Designing a minibinder for an Enterobacter hormaechei DUF3421 protein

A protein surface built largely from strands poses a twofold chemical problem. Its exposed backbone groups need hydrogen-bond partners once water is displaced, while its aromatic, aliphatic and charged side chains each need suitable neighbors. Here a 69-residue minibinder meets such a surface on a DUF3421 domain-containing protein from Enterobacter hormaechei. All structures are computed, so every effect on binding is a prediction, not a measurement.

Target sequence: MFIIRAKVNGGIHPGKWVFGNTAWVPWGGREHFCNEFEVYVGALKWVDVKDKHFPPNMVEAGHEANGTKLYVARAKFDNGLFVGKAGSHLSRGCCIGYNGREYELDTFQVLVHD

Starting binder: QKNAASQSLDELVKALLKEFGIKESSLRKSSLKEIKKKMRKESSDSGGAGFISFDEAKEIVEKYAKKDQ

Each design mutates the current lead, which at first is the starting binder. Mutations carry forward only when the design improves on that lead.

1. Binder L9 touches target V41, E11 touches target F2, and F54 rests on target W17 and F37. Binder F51 lies against target I3, I4, R5, E38, V39, Y40 and A61. Do L9→Q, E11→R, F51→L and F54→R improve predicted binding? Result: No, a regression. Binder Q9 hydrogen-bonds to the target V41 backbone, but L51 misses target I3, I4 and A61, and R54 misses target W17. Lost aromatic packing probably outweighs the new bond.

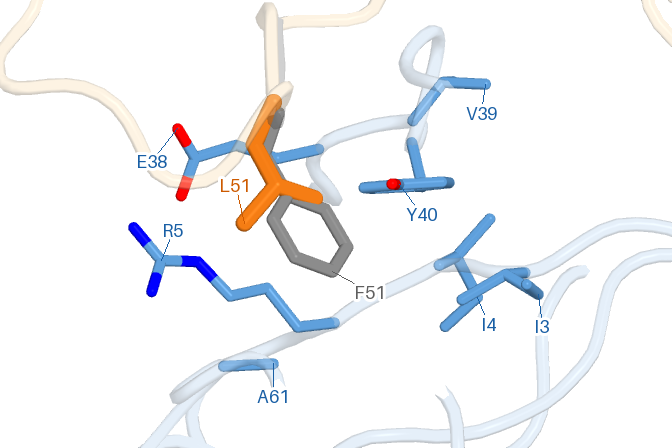
F51→L, with the old side chain gray, the new one orange, and target residues including I3, I4, Y40 and A61 blue. Here and below, any dashes link polar atoms that lie close in one sampled model; only those that persist from model to model count as bonds in the text.

2. Binder N3, in the N-terminal loop, has no stable contact with the target. Is N3→T predicted to be better, worse or equivalent? Result: Equivalent. Threonine finds no lasting partner either, and the current lead stays.

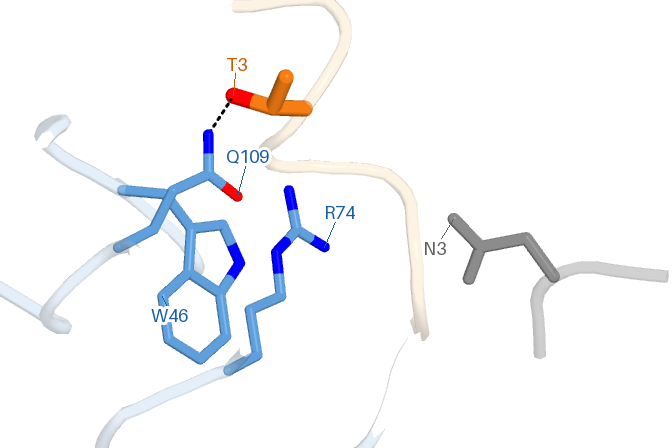
N3→T near target W46, R74 and Q109, with the old binder overlaid on the new pose.

3. Neighboring binder A4 also lacks a consistent partner. What would you expect from A4→S? Result: Expect roughly unchanged binding. The added hydroxyl forms no lasting bond to the target, so it seems to have little to offer.

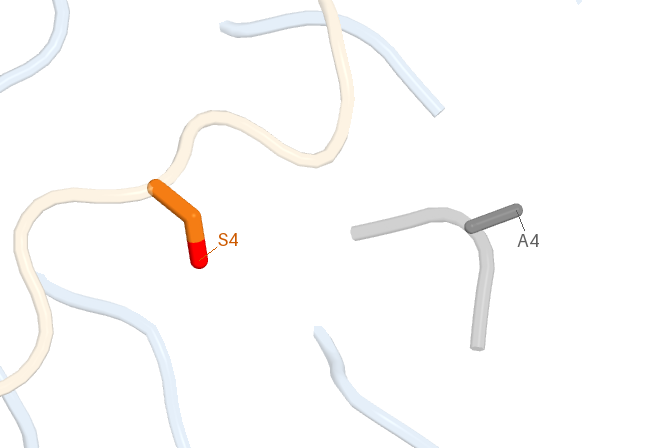
A4→S, with the old binder overlaid on the new pose and no target residue close enough to show.

4. Binder Q7 is unengaged, and K18 touches target F19. Binder I52 pairs its backbone with target V39 and touches V41, while binder F54 pairs with target F37 and touches W17. Do Q7→L, K18→F, I52→H and F54→W weaken predicted binding? Result: Yes, greatly. The complex cannot be modeled reliably, so contacts offer no explanation and no single mutation can be blamed.

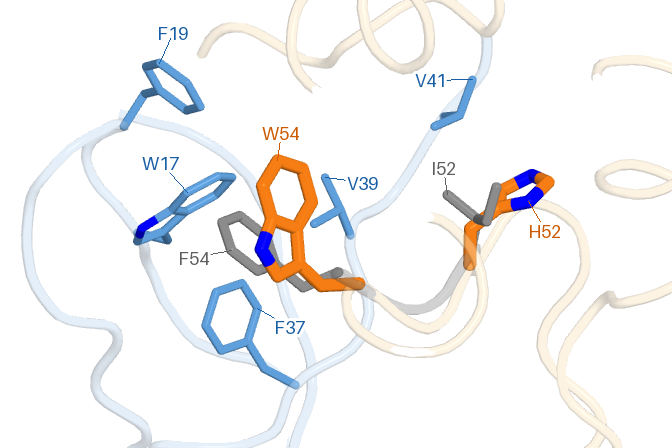
F54→W and I52→H with target W17, F19, F37, V39 and V41.

5. Binder loop residue A49 grazes target R5, Y40, V59 and E60. Does A49→R improve predicted binding? Result: No, it is neither better nor worse. Arginine stays at the fringe and forms no salt bridge with target E60. A nearby opposite charge is apparently not enough.

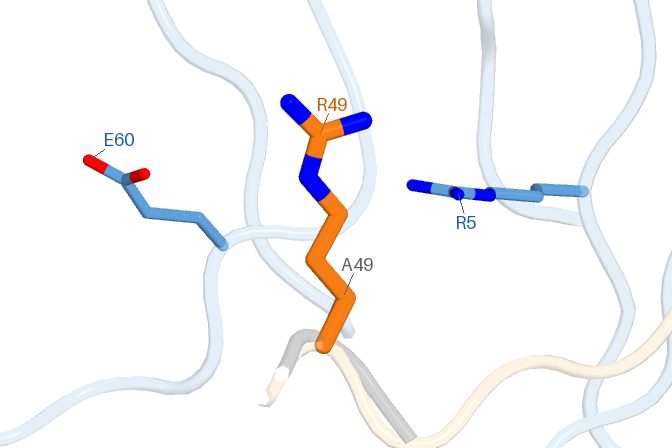
A49→R with target R5 and E60.

6. Binder K2 and S6 in the N-terminal loop and S46 in helix 2 have no regular partners, while strand residue I52 engages target V39 and V41. Do K2→N, S6→P, S46→R and I52→V make a better, worse or equivalent binder? Result: A better binder is predicted, and it becomes the current lead. Binder P6 nestles against target I3, W46, R74 and V83, and binder Q7 now hydrogen-bonds to the target M1 backbone. Binder R46 forms a salt bridge with target E38, while V52 keeps isoleucine's contacts. Helix 1 loses some packing on target W17. Proline's rigid, nonpolar ring plausibly anchors the loop, though its contribution is not isolated.

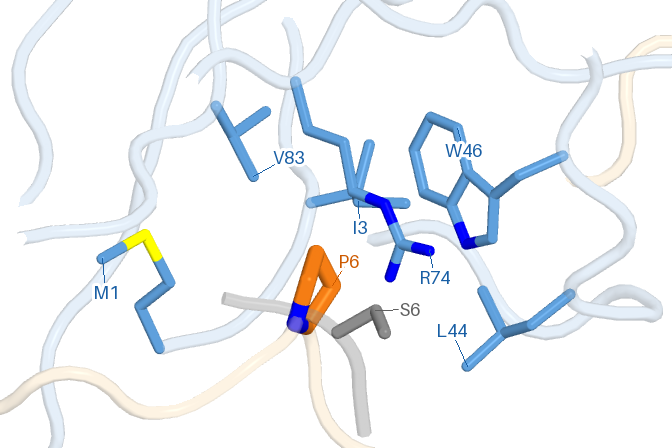
S6→P with target M1, I3, L44, W46, R74 and V83.

7. Binder N3 now touches target G80, Q7 engages target M1 and F2, L12 covers target F2, W17 and V39, and F51 fills its pocket between target I3 and Y40. What would you expect from N3→R, Q7→M, L12→F and F51→L? Result: Expect much weaker binding. Binder R3 gains a salt bridge to target D114 and F12 stays packed, but M7 disengages and L51 again reaches only part of the pocket. Those losses likely dominate.

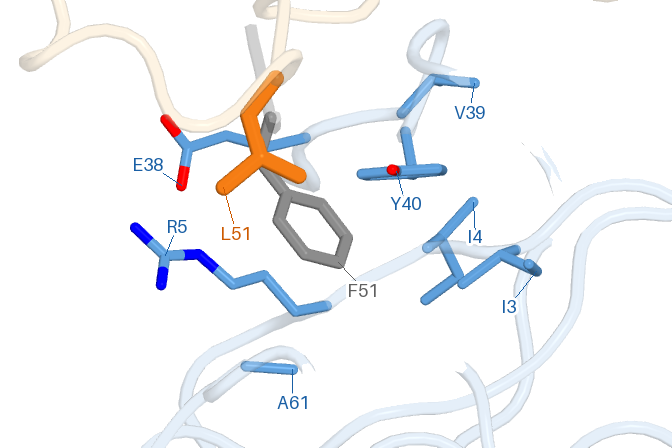
F51→L among target I3, I4, R5, E38, V39, Y40 and A61.

8. Binder A5 only brushes target M1, R74 and L81. Does A5→G weaken predicted binding? Result: No, it strengthens it, and G5 joins the current lead. Binder G5 and N3 both gain backbone hydrogen bonds with target L81. Glycine's small size and conformational freedom probably let the loop settle close enough to pair.

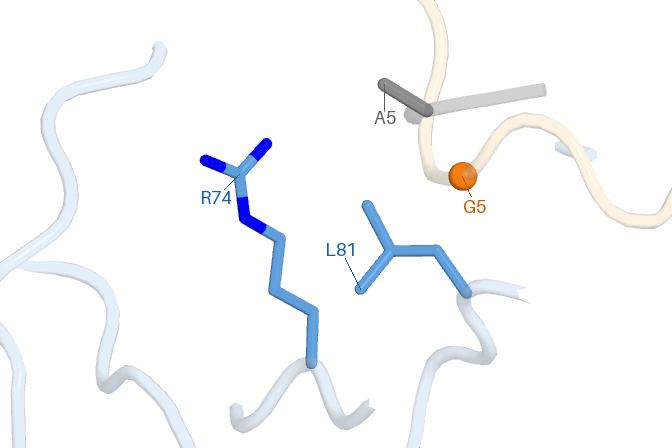
A5→G with target R74 and L81.

9. Binder F54, in helix 3, lies against target W17 and F37 and bonds to the latter's backbone. Does F54→G improve predicted binding? Result: No, a large regression. The backbone bond survives, but the aromatic packing vanishes, and even the distant bond from binder G5 to target L81 goes. This lone mutation suggests that the phenyl ring steadies the wider interface.

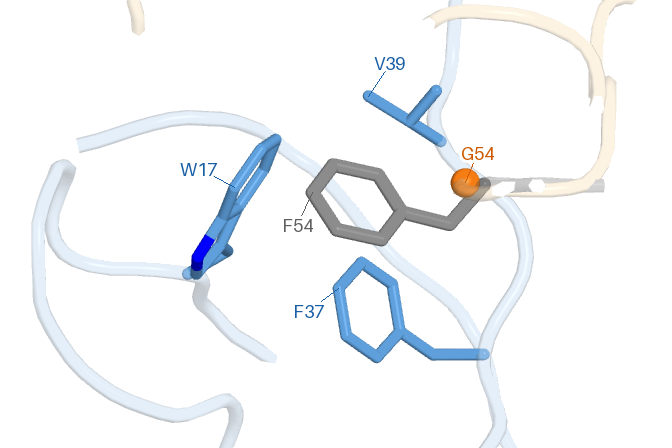
F54→G with target W17, F37 and V39.

10. Binder N2 touches target V18, P6 occupies the patch around target W46, K18 touches target F19, and A49 skims target Y40. Are N2→A, P6→N, K18→L and A49→S together better, worse or equivalent? Result: A worse binder is predicted. Binder L18 keeps its contact, but A2 leaves target V18, N6 comes away, and binder residues 3, 5 and 7 lose their backbone pairing. Flexible, polar asparagine probably cannot hold the loop as proline does.

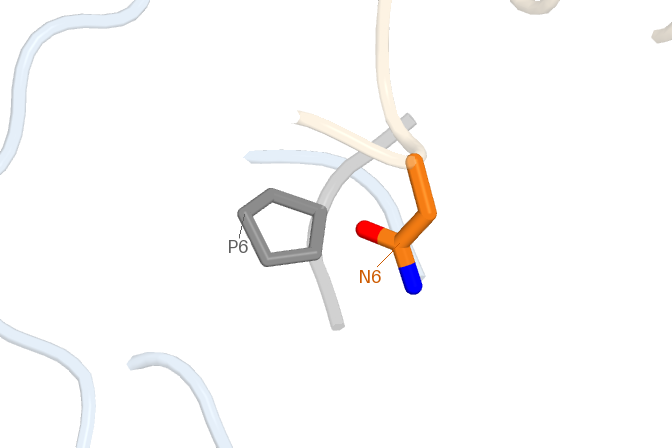
P6→N, with the old binder overlaid on the new pose and no target residue near enough to draw.

11. Binder N3 pairs with target L81, E11 touches target F2, A15 faces target F2, W17 and F19, and V52 engages target V39 and V41. What would you expect from N3→V, E11→Y, A15→F and V52→F? Result: Expect far weaker binding. Binder V3 moves to target F82, and the loop's bonds to target L81 disappear. The new aromatic residues keep their predecessors' partners, so their bulk may displace the binder without adding useful packing.

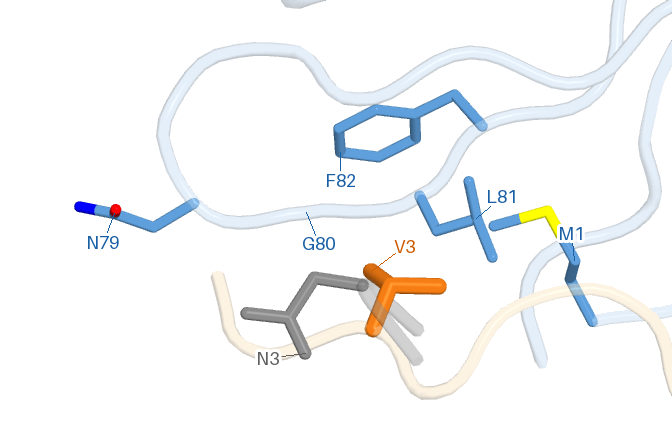
N3→V with target M1, N79, G80, L81 and F82.

12. Binder N3 and G5 pair with target L81, R40 bonds to the target V41 backbone, and F51 sits in its pocket. Do N3→L, G5→F, R40→T and F51→Q weaken predicted binding? Result: Yes, by a wide margin. The loop rearranges, taking binder P6 off target I3, W46 and R74. Binder T40 loses the backbone bond, and Q51 retains only target R5 and Y40. Damage to both loop and pocket likely contributes.

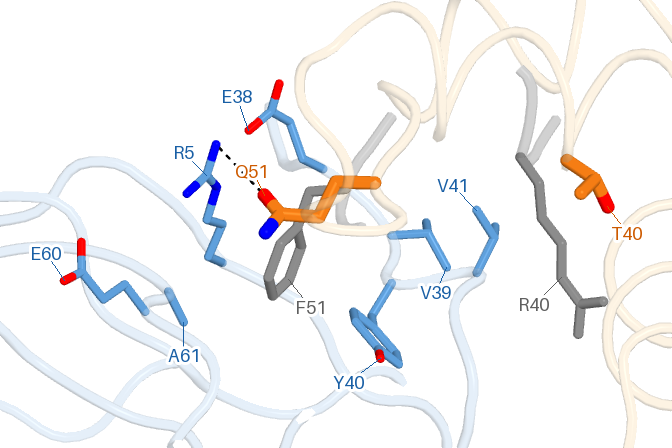
F51→Q and R40→T with target residues including R5, E38, Y40 and V41.

13. Binder G5 pairs with target L81. Along helix 1, E11 touches target F2, L12 covers target F2, W17 and V39, and K18 meets target F19. Do G5→D, E11→H, L12→D and K18→Q improve predicted binding? Result: No, a severe regression. The binder shifts, its H11 loses contact, and its D5 and D12 hardly reach the target. Placing a carboxylate against a nonpolar patch is probably costly, as is losing glycine from the loop.

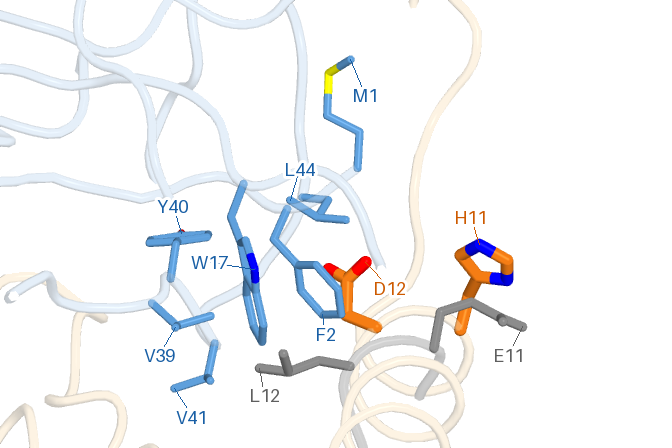
L12→D and E11→H with target residues including F2, W17, V39 and V41.

14. Binder S53, in the strand, makes only glancing contact with target F37 and E38. Is S53→R predicted to be better, worse or equivalent? Result: Equivalent, so it is not kept. Arginine is just as peripheral and forms no salt bridge with target E38, suggesting that this side chain matters little.

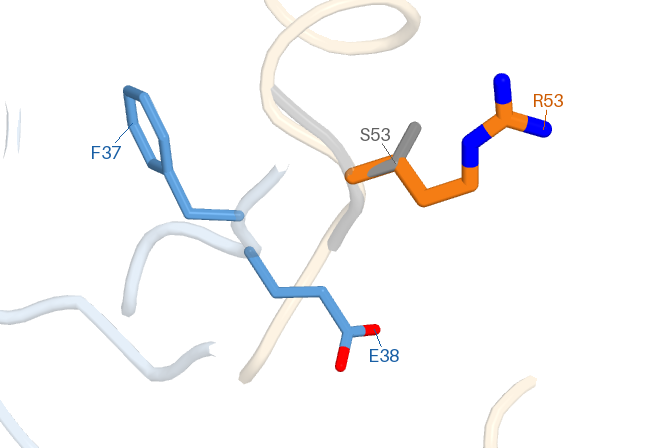
S53→R with target F37 and E38.

15. Binder N2 touches target V18, R46 forms a salt bridge with target E38, G48 is unengaged, and F51 fills the pocket. What would you expect from N2→S, R46→L, G48→Q and F51→D? Result: Expect much weaker binding. Binder D51 gains a salt bridge to target R5, but lies near the like-charged target E38 and gives up most of the pocket. Binder L46 loses its bridge, and the loop's bonds to target L81 break. The new ion pair seems a poor trade.

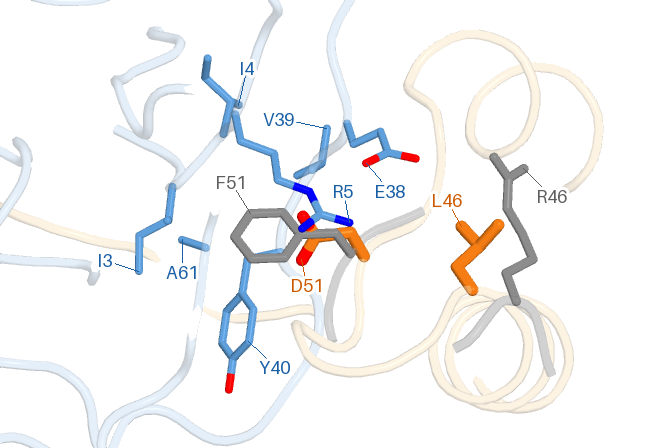
F51→D and R46→L with target residues including I3, R5, E38 and Y40.

16. Binder S8 brushes target F2 and L44, L9 rests on target V41, E11 touches target F2, and A57 grazes target V39. Do S8→Y, L9→F, E11→H and A57→S weaken predicted binding? Result: Yes, substantially. Binder Y8 gains packing on target V41 and L44, and binder F9 and H11 keep their partners. However, the loop loses its bonds to target L81, and binder P6 leaves target I3. Bulk near the start of helix 1 may pry the loop away.

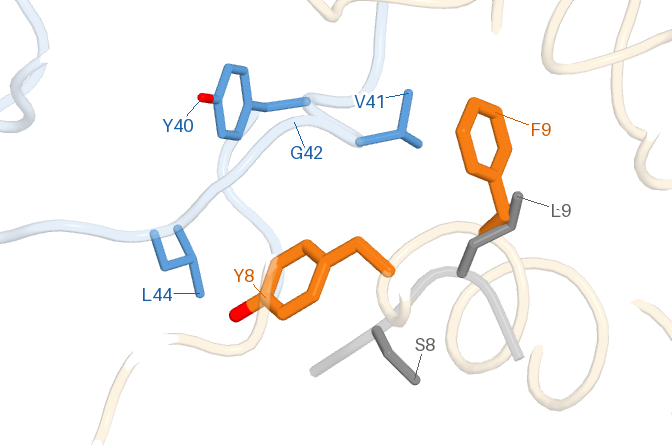
S8→Y and L9→F with target Y40, V41, G42 and L44, the old binder overlaid on the new pose.

17. Binder N2 touches target V18, E11 touches target F2, A15 faces target F2, W17 and F19, and M39 meets target V41. Do N2→H, E11→M, A15→G and M39→W improve predicted binding? Result: No, it is neither better nor worse, and the current lead stays. Binder H2, M11 and W39 keep the same partners, while G15 makes little contact. Binder L12 and L16 exchange target W17 for F19, so gains and losses may cancel.

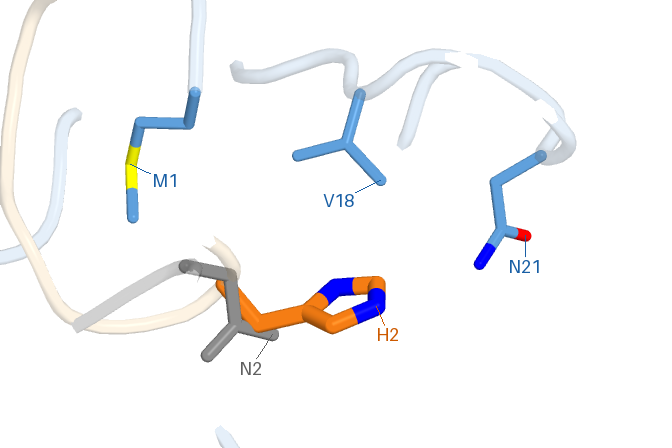
N2→H with target M1, V18 and N21.

18. Binder E11 touches target F2, E19 touches target F19, S44 has no stable partner, and S53 skims target F37 and E38. Do E11→D, E19→I, S44→E and S53→P make a better, worse or equivalent binder? Result: A better binder is predicted, and all four mutations are kept. Binder I19 now lies against target W17, which binder L16 releases, while binder D11, E44 and P53 behave like their predecessors. Isoleucine plausibly suits the aromatic surface better than glutamate, and proline may stiffen the backbone, but neither effect is isolated.

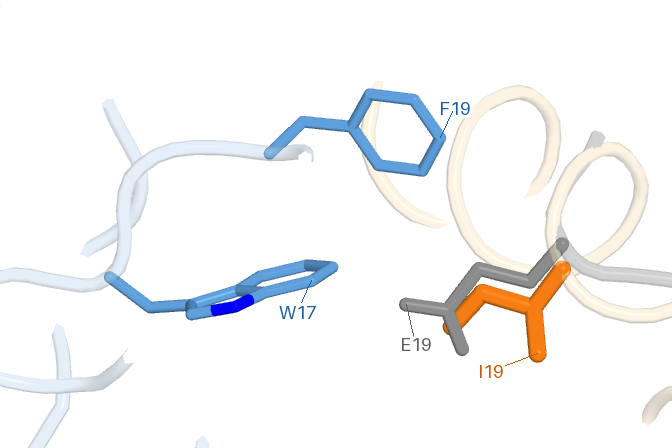
E19→I with target W17 and F19.

Design 18 is the best overall and is predicted to bind far better than the starting binder. It carries K2→N, A5→G, S6→P, E11→D, E19→I, S44→E, S46→R, I52→V and S53→P.

Final binder: QNNAGPQSLDDLVKALLKIFGIKESSLRKSSLKEIKKKMRKESEDRGGAGFVPFDEAKEIVEKYAKKDQ

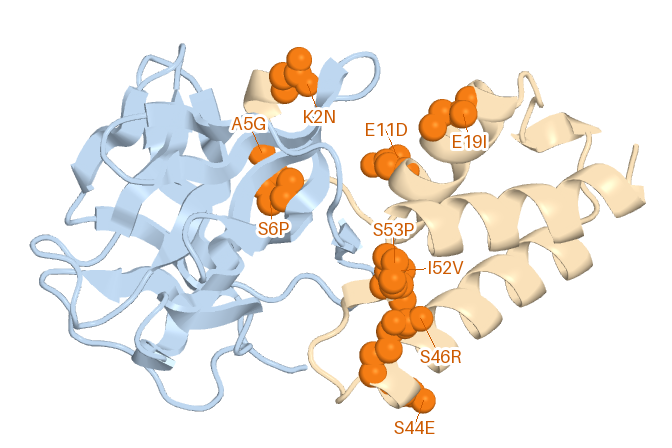
The final complex, with the target pale blue, the binder pale orange, and side chains that differ from the start as orange spheres.

The predictions favor a short binder strand held by backbone bonds and flanked by phenyl rings. Binder G50, V52 and F54 pair with target V41, V39 and F37, respectively. Binder F51 reaches into the pocket as far as target I3, I4 and A61, and binder F54 covers target W17 and F37. The evidence for F54 is direct, whereas every replacement of F51 fares worse in the company of other mutations.

They also favor an N-terminal loop that lies close to the target. That calls for glycine at binder position 5, probably proline at 6 against the target W46 patch, and backbone bonds to target L81 and M1. On helix 1, aliphatic side chains such as binder L12, A15 and I19 suit the surface formed by target F2, W17 and F19.

The changes to avoid are smaller or polar residues at binder positions 51 and 54, a charge at 12, and added bulk that may dislodge the loop. Arginine at peripheral positions 49 and 53 is tolerated but brings no predicted gain, and a new salt bridge does not rescue a design that gives up both pocket packing and backbone pairing.